# Side-chain changes in a minibinder against Serratia entry exclusion protein 2

The target is entry exclusion protein 2 from Serratia.

Target sequence: MPARWHWVASMLAACAAKSPAEKHASHYIYQISNENDSQIRTLVHDSIKASTPLFDQFYQQGKCDRNAHLSLAEAKTKADYLSSEKFKSQLELNNIVLNKTYKIDPNQKIYTVFTKEATGAYWDGYNGL

Starting binder sequence: SPSPWAFILLRILFRQLFRAGGVSNPAAKAILEAMQKGDGRKVYELLSSMSDEELVKIFRDGLEKNGIKNKSNADIEKYIKEAIEEMREELQ

A model of the two together, with the target as the first chain:
């Protein structure tokens, strides 16, 4: 009776999926949000929606590199760059604009959380998710 | 060599700076349109055809609209030029 298993698995996978970009945006916003305010849920959802295109850039780059057959070693070098001090300094201007836009309290954690989620989005694209 | 992420960061920043619309500068409008089409060669051509002074003015105007006034012209130029250099290397 093998036919029942593969159509069931396909339907369940389709119903469960959030986009990788939205997932990473959600993880980013919840980690940097002030969660002690009763209005946070409205601001969080708007912030997730607004930041999803940001992480989509990294996801789409991963898909692009996969389609271009970038080697795993080269992909790892690109992804590891996102954790470098040079990348953090390049990101500083983007994060200043982002923090003012969404009224997020600035701290050093923002760089770490952003680079972690951007790296994850890149790998999701490269791995074909 | 330039950062492999410099062009993505430039695109993200440019879209963030001008997200509200109402872009009156024709060069900034052309850059946004090329970015929306995914036309990286056109974005490179537009950025490369502009003087450093023109580029800094566009980015400074966007930064000031977002309440950011304390970035030096040198920092802005460095940011832009690294993205241009990355794109130049990709097109070769």
């Amino acid at each position: 009776m093998p036919a029942r298993w593969h159509w069931v698995a396909s339907m369940l996978a389709a119903c469960a999926a959030k986009s990788p970009a939205e997932k990473h945006a959600s993880h980013y916003i919840y980690q940097i949000s002030n969660e002690n305010d009763s209005q946070i849920r409205t601001l969080v959802h708007d912030s997730i929606k607004a930041s999803t295109p940001l992480f989509d850039q990294f996801y789409q780059q991963g898909k692009c590199d996969r389609n271009a057959h970038l080697s795993l070693a080269e992909a790892k070098t690109k992804a590891d760059y996102l954790s470098s001090e040079k990348f953090k300094s390049q990101l500083e201007l983007n994060n200043i604009v982002l923090n003012k836009t969404y009224k997020i309290d600035p701290n050093q954690k923002i760089y770490t959380v952003f680079t972690k989620e951007a790296t994850g989005a890149y790998w999701d694209g490269y791995n074909g998710l | 060599s330039p950062s492999p992420w410099a062009f993505i960061l430039l695109r993200i920043l440019f879209r963030q700076l001008f997200r509200a619309g109402g872009v009156s500068n024709p060069a900034a409008k052309a850059i946004l349109e090329a970015m929306q089409k995914g036309d990286g060669r056109k974005v490179y051509e537009l950025l490369s055809s502009m003087s450093d002074e023109e580029l800094v003015k566009i980015f400074r105007d966007g930064l000031e609209k977002n309440g950011i006034k304390n970035k030096s012209n040198a920092d802005i130029e460095k940011y832009i030029k690294e993205a241009i250099e990355e794109m130049r290397e990709e097109l070769q």

Every structure here is computed, and every binding outcome is inferred from those predictions rather than measured.

## L13P + E82Y

Binder Leu13, in helix 1, rests against target Leu93, Asn94 and Val97. Binder Glu82, in helix 5, forms a salt bridge with target Lys86 and a hydrogen bond with Gln90.

With proline and tyrosine in their places, predicted affinity is far lower, and the start remains the running best. The candidate cannot be placed reliably on the target. Proline probably disrupts the helix, though the changes are not tested separately.

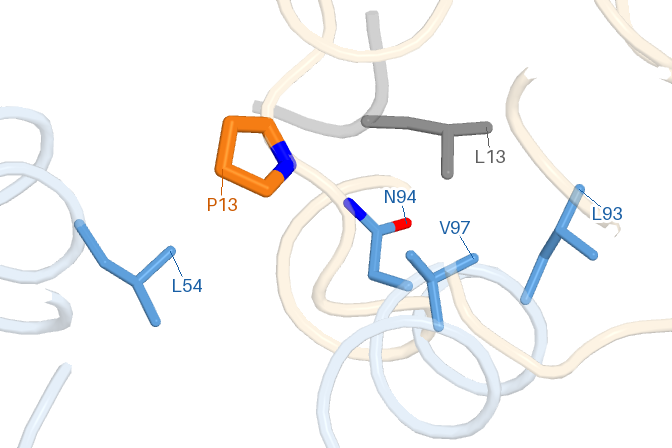
L13P overlaid on the earlier pose near target Leu93, Asn94 and Val97, with the old side chain gray, the new orange and target residues blue. Only one of the repeated predictions is pictured each time, with dashes for its possible hydrogen bonds; the description keeps to bonds found in a majority of the models.

## W5I + I12L

Binder Trp5, in a loop, nestles among target Phe58, Gln61, Lys78, Tyr81, Leu82, Phe87 and Tyr122, hydrogen-bonding to the Lys78 backbone. Binder Ile12, in helix 1, meets target Leu54, Gln57 and Phe58.

The modelled interaction gets much weaker, and no dependable pose emerges. Isoleucine lacks tryptophan's broad ring and side-chain hydrogen-bond donor, a likely cause, although I12L may contribute.

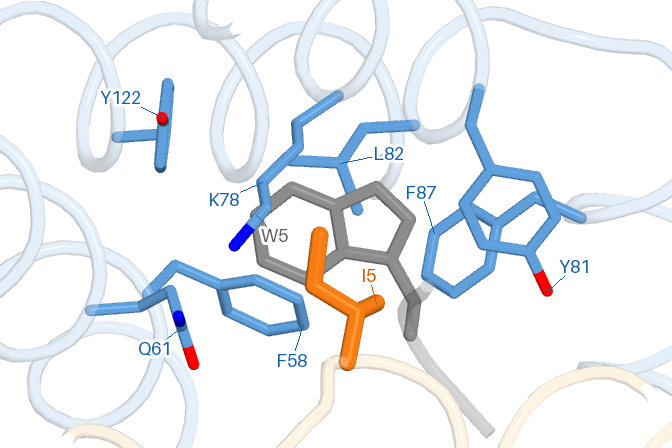
W5I among target Phe58, Tyr81, Phe87 and Tyr122.

## R11M + E82K

Binder Arg11, in helix 1, hydrogen-bonds to target Gln57, while binder Glu82 pairs with target Lys86.

These changes are predicted to diminish binding sharply. The binder shifts, Met11 trades the hydrogen bond for contact with target Leu12, and the new Lys82 lies near target Lys86. Lost polar bonds and charge repulsion plausibly both matter.

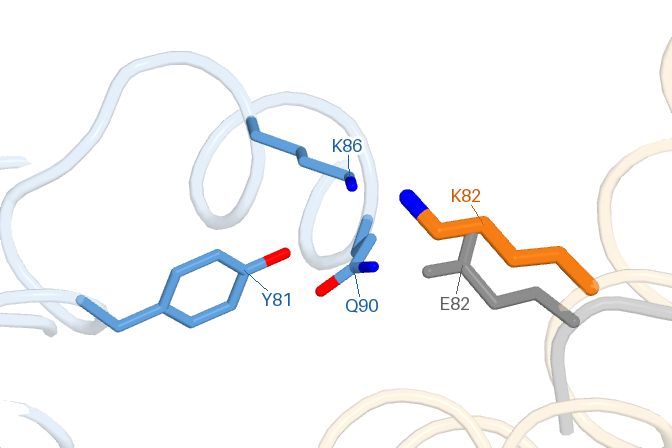
E82K near target Lys86 and Gln90, with the old binder overlaid on the new pose.

## P4A + K71V

Both binder positions lie in loops. Pro4 leans on target Lys78 and Tyr81, and Lys71 touches target Leu93 while forming a salt bridge with Glu92.

The pair is expected to hurt. Val71 meets target Leu93 and Ile96, but Ala4 only grazes target Lys78, and binder Ser3 loses target Tyr81 and Gln90. The added nonpolar contact apparently cannot repay the lost salt bridge and looser loop.

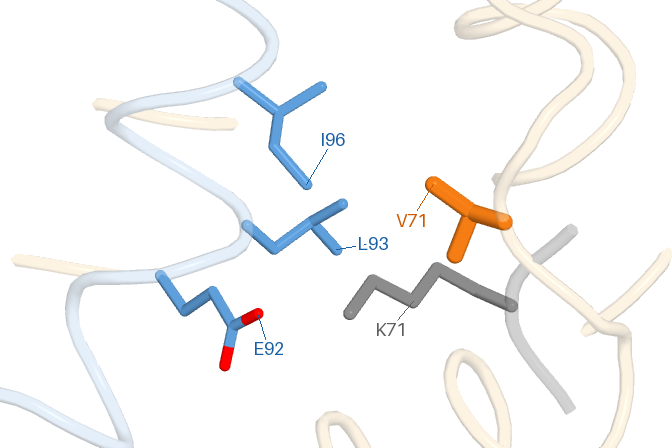
K71V beside target Glu92, Leu93 and Ile96.

## P4E + L63M

Binder Pro4 sits against target Lys78 and Tyr81, and binder Leu63, in helix 4, against target Leu93.

Predicted affinity is much lower. Glu4 gains a salt bridge to target Lys78, yet the pose moves, binder Ser3 loses its contacts and Met63 scarcely reaches Leu93. A new charge pair may be worth less than the fit it disturbs.

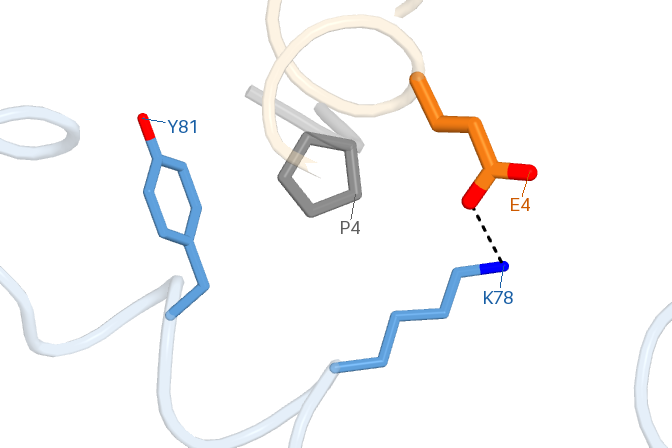
P4E beside target Lys78 and Tyr81.

## S3G + E82S

Binder Ser3, in the N-terminal loop, contacts target Tyr81. Both it and binder Glu82 hydrogen-bond to target Gln90, and Glu82 also pairs with target Lys86.

The modelled interaction is essentially unchanged, so the start stays the running best. Those contacts disappear, while binder Pro2 finds target Tyr81 and binder Pro4 moves to target Gln61. This rearrangement may offset the losses.

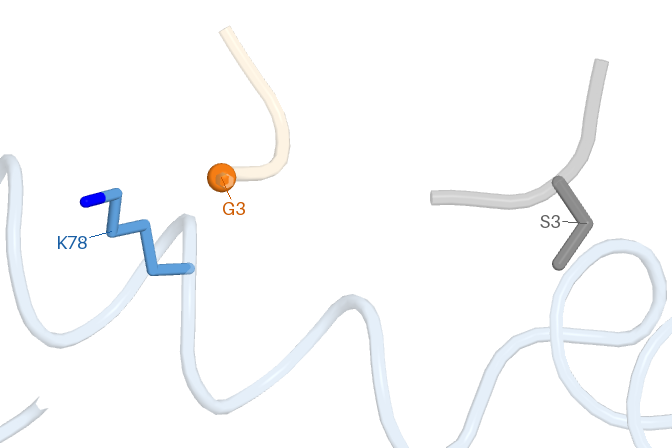
S3G near target Lys78, with the old binder overlaid on the new pose.

## R15Q + E86D

Binder Arg15, in helix 1, just brushes target Gln57. Binder Glu86, in helix 5, has no lasting target contact.

Together the changes are predicted to boost binding, and this candidate becomes the running best. Gln15 hydrogen-bonds to target Gln57, while Asp86 forms a salt bridge with target Lys86 and a hydrogen bond with Gln90. The backbones of binder Ser1 and Ser3 also bond to target Tyr81. The shorter side chains seem to position their polar groups better, though neither earns the credit alone.

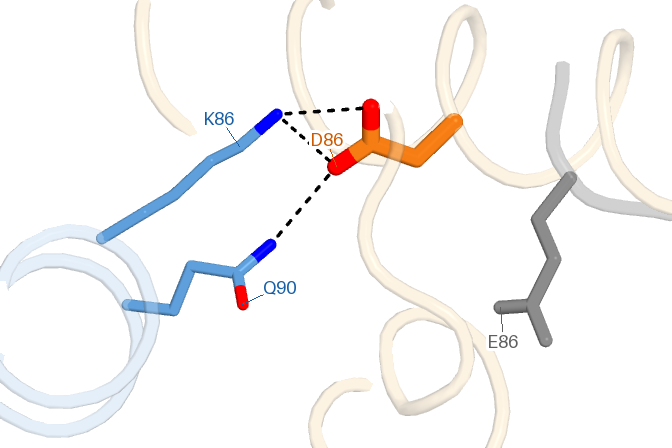
E86D with target Lys86 and Gln90.

## N70D + E82S

In the running best, neither binder Asn70, in a loop, nor binder Glu82 touches the target consistently.

Predicted affinity is higher, and both changes join R15Q + E86D in the running best. Neither new residue engages the target, and the backbone bonds to target Tyr81 vanish, so the contacts do not explain the gain.

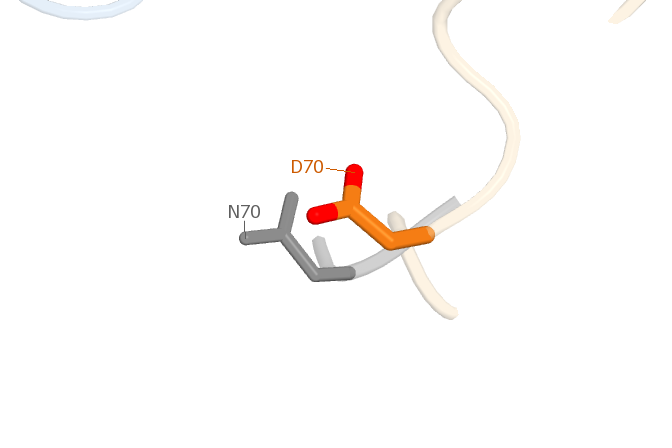
N70D, with no target residue close enough to draw.

## I12N + K37A

Binder Ile12 lies against target Leu54, Gln57 and Phe58, whereas binder Lys37, in helix 2, has no regular target partner.

The modelled interaction gets far weaker. Asn12 keeps target Leu54 and hydrogen-bonds to Asn94 but gives up Gln57 and Phe58. Binder Ser3 loses target Tyr81 and Gln90, and binder Ala37 stays unengaged. A polar amide probably suits this largely hydrophobic patch poorly.

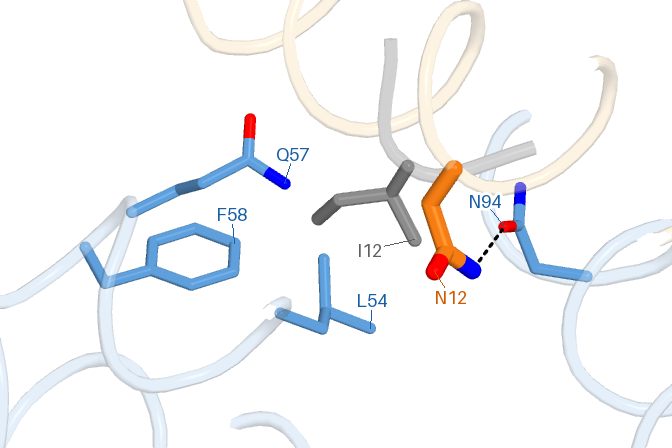
I12N among target Leu54, Gln57, Phe58 and Asn94.

## I12Y + Y79F

Tyrosine replaces binder Ile12 at the same patch, while binder Tyr79, which touches target Leu93 from helix 5, loses its hydroxyl.

This combination is expected to hurt. Phe79 retains target Leu93. Tyr12 keeps target Leu54 and hydrogen-bonds to the Ala50 backbone but leaves Gln57 and Phe58, suggesting that the ring fits less well than isoleucine.

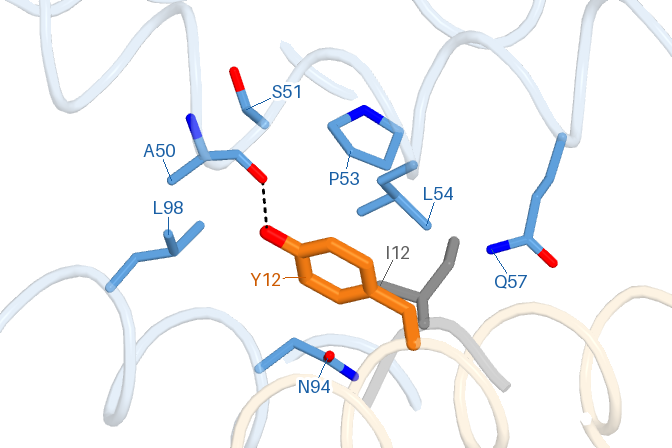
I12Y near target Ala50, Leu54 and Gln57.

## P2A + I12N

Binder Pro2, in the N-terminal loop, skims target Tyr81, and binder Ile12 covers target Leu54, Gln57 and Phe58.

The result is a much lower predicted affinity. Ala2 only grazes target Lys78, and Asn12 again exchanges target Gln57 and Phe58 for Asn94. The repetition casts suspicion on asparagine without isolating it.

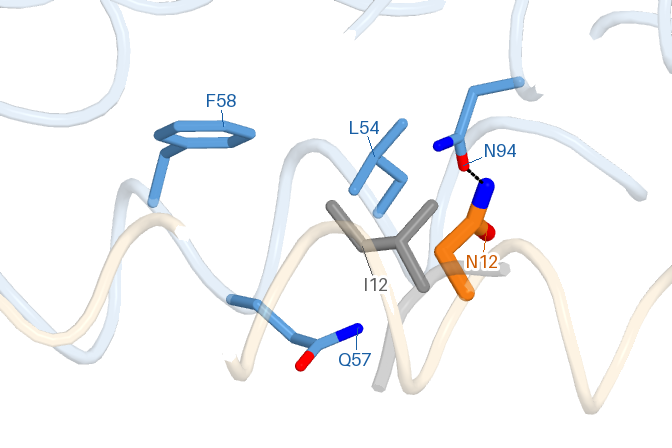
I12N beside target Leu54, Gln57, Phe58 and Asn94.

## P4A + I12N

Here the same replacement of binder Ile12 accompanies removal of the binder's Pro4 ring, which meets target Lys78 and Tyr81.

The changes are predicted to diminish binding. Ala4 makes only glancing contact with target Gln61 and Lys78, and Asn12 again lacks target Phe58. Both probably loosen the fit, but the contacts leave unclear why the loss is milder than with P2A + I12N.

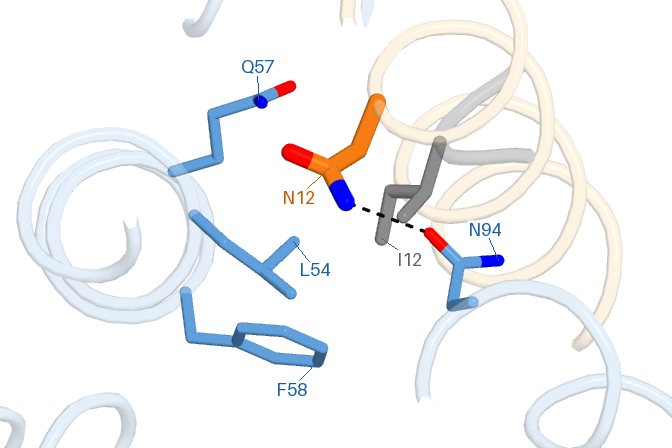
I12N with target Leu54, Gln57, Phe58 and Asn94.

## I12N + A83I

Binder Ile12, beside target Leu54, Gln57 and Phe58, becomes asparagine. Binder Ala83, in helix 5 and without a stable target contact, becomes isoleucine.

Predicted affinity holds about level, and the running best is retained. Asn12 behaves as before, while Ile83 reaches target Gln90. That added contact may compensate for asparagine, although A83I is never tested alone.

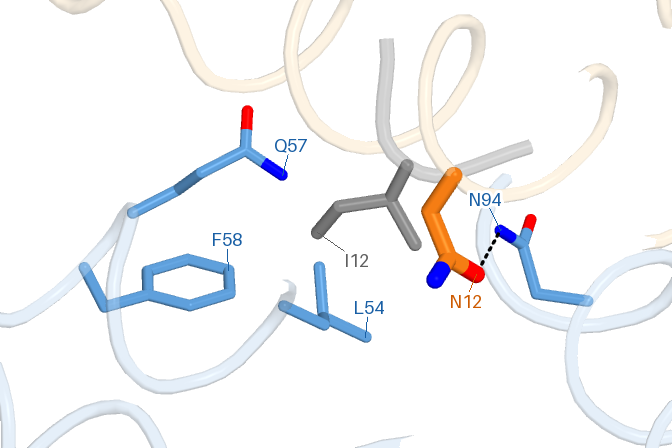
I12N near target Leu54, Gln57, Phe58 and Asn94.

## P4A + K78A

Binder Pro4 contacts target Lys78 and Tyr81. The binder's own Lys78, in helix 5, makes no persistent target contact.

With alanine at both positions, the modelled interaction gets much weaker. Ala4 keeps target Lys78 but loses Tyr81, and binder Ser3 loses its bond to target Gln90. Proline's rigidity may organize this loop, though the contacts hardly explain so large a drop, since binder Ala78 remains unengaged.

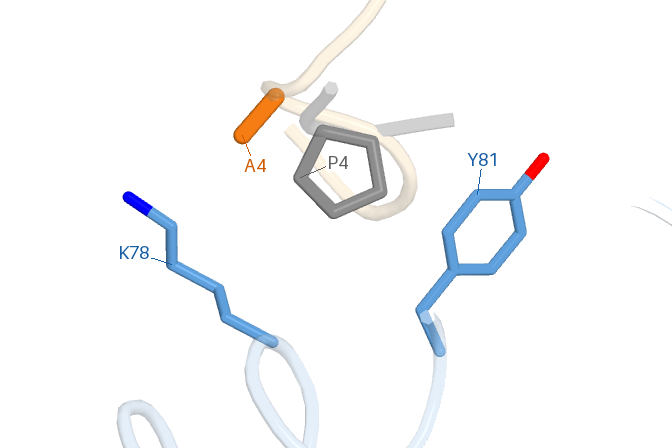
P4A beside target Lys78 and Tyr81.

## R11E + D86S

Binder Arg11 hydrogen-bonds to target Gln57, and binder Asp86 engages target Lys86 and Gln90.

These changes are expected to hurt greatly. Both new residues preserve the hydrogen bonds, but the salt bridge goes, binder Ile12 loses target Phe58, and binder Gln15 loses its bond to Gln57. The missing charge pair and disturbed helix 1 contacts are both plausible causes.

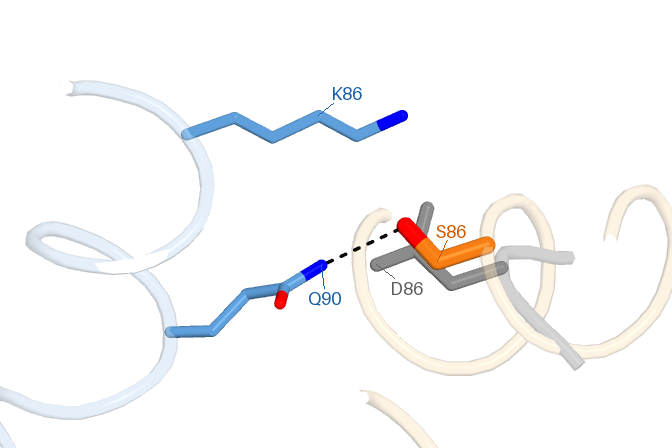
D86S with target Lys86 and Gln90.

## L17S + R19K

Binder Leu17, in helix 1, rests on target Val97, and binder Arg19, in the following loop, lightly touches target Thr101.

Predicted affinity is far lower. Neither replacement holds a target contact, and binder Leu13 also loses Val97. Serine is probably too small and polar to maintain this hydrophobic cluster.

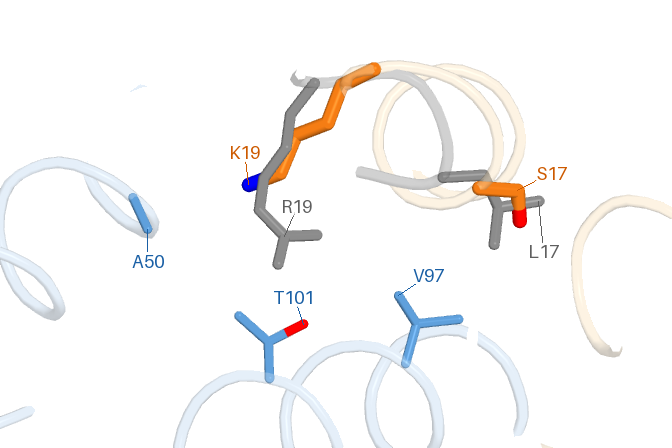
L17S + R19K with target Ala50, Val97 and Thr101.

## The final design

The overall best carries R15Q + N70D + E82S + E86D. Its predicted affinity is far higher than the start's, and its interface is modelled with confidence.

Final binder sequence: SPSPWAFILLRILFQQLFRAGGVSNPAAKAILEAMQKGDGRKVYELLSSMSDEELVKIFRDGLEKNGIKDKSNADIEKYIKSAIEDMREELQ

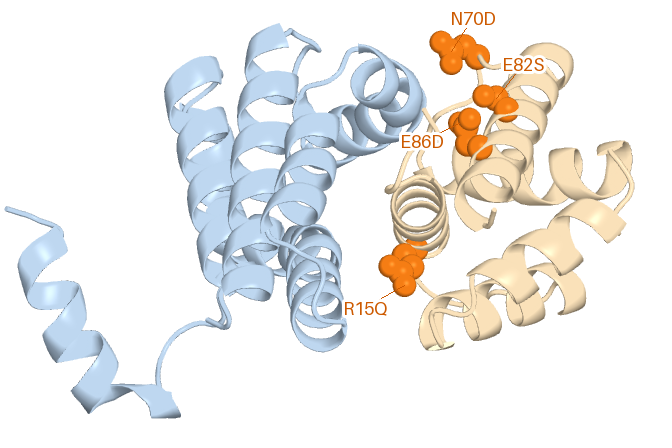
The final complex, with the target pale blue, the binder pale orange and side chains differing from the start as orange spheres.

## What this target wants from a binder

The predictions favor a hydrophobic center, although paired changes make each position's role an inference. Binder Trp5 fills the target's aromatic pocket, with a rigid Pro4 beside it. Along binder helix 1, aliphatic side chains suit the surface: Leu9 against target Phe87 and Leu91, Ile12 against target Leu54 and Phe58, and Leu13 and Leu17 against target Val97. Binder Ile68 and Tyr79 extend this cover to target Ile96 and Leu93.

Around that center, the models favor well-placed polar groups: binder Arg11 and Gln15 for target Gln57, and binder Asp86 for target Lys86 and Gln90. Binder Asp70 and Ser82 are favored together, without an evident contact to explain it.

The predictions argue against proline within helix 1, shrinking binder Trp5 or Leu17, replacing binder Pro4 or Arg11, and placing positive charge near target Lys86. They also discourage trading binder Ile12's nonpolar fit for a hydrogen bond, which at best breaks even when A83I accompanies it.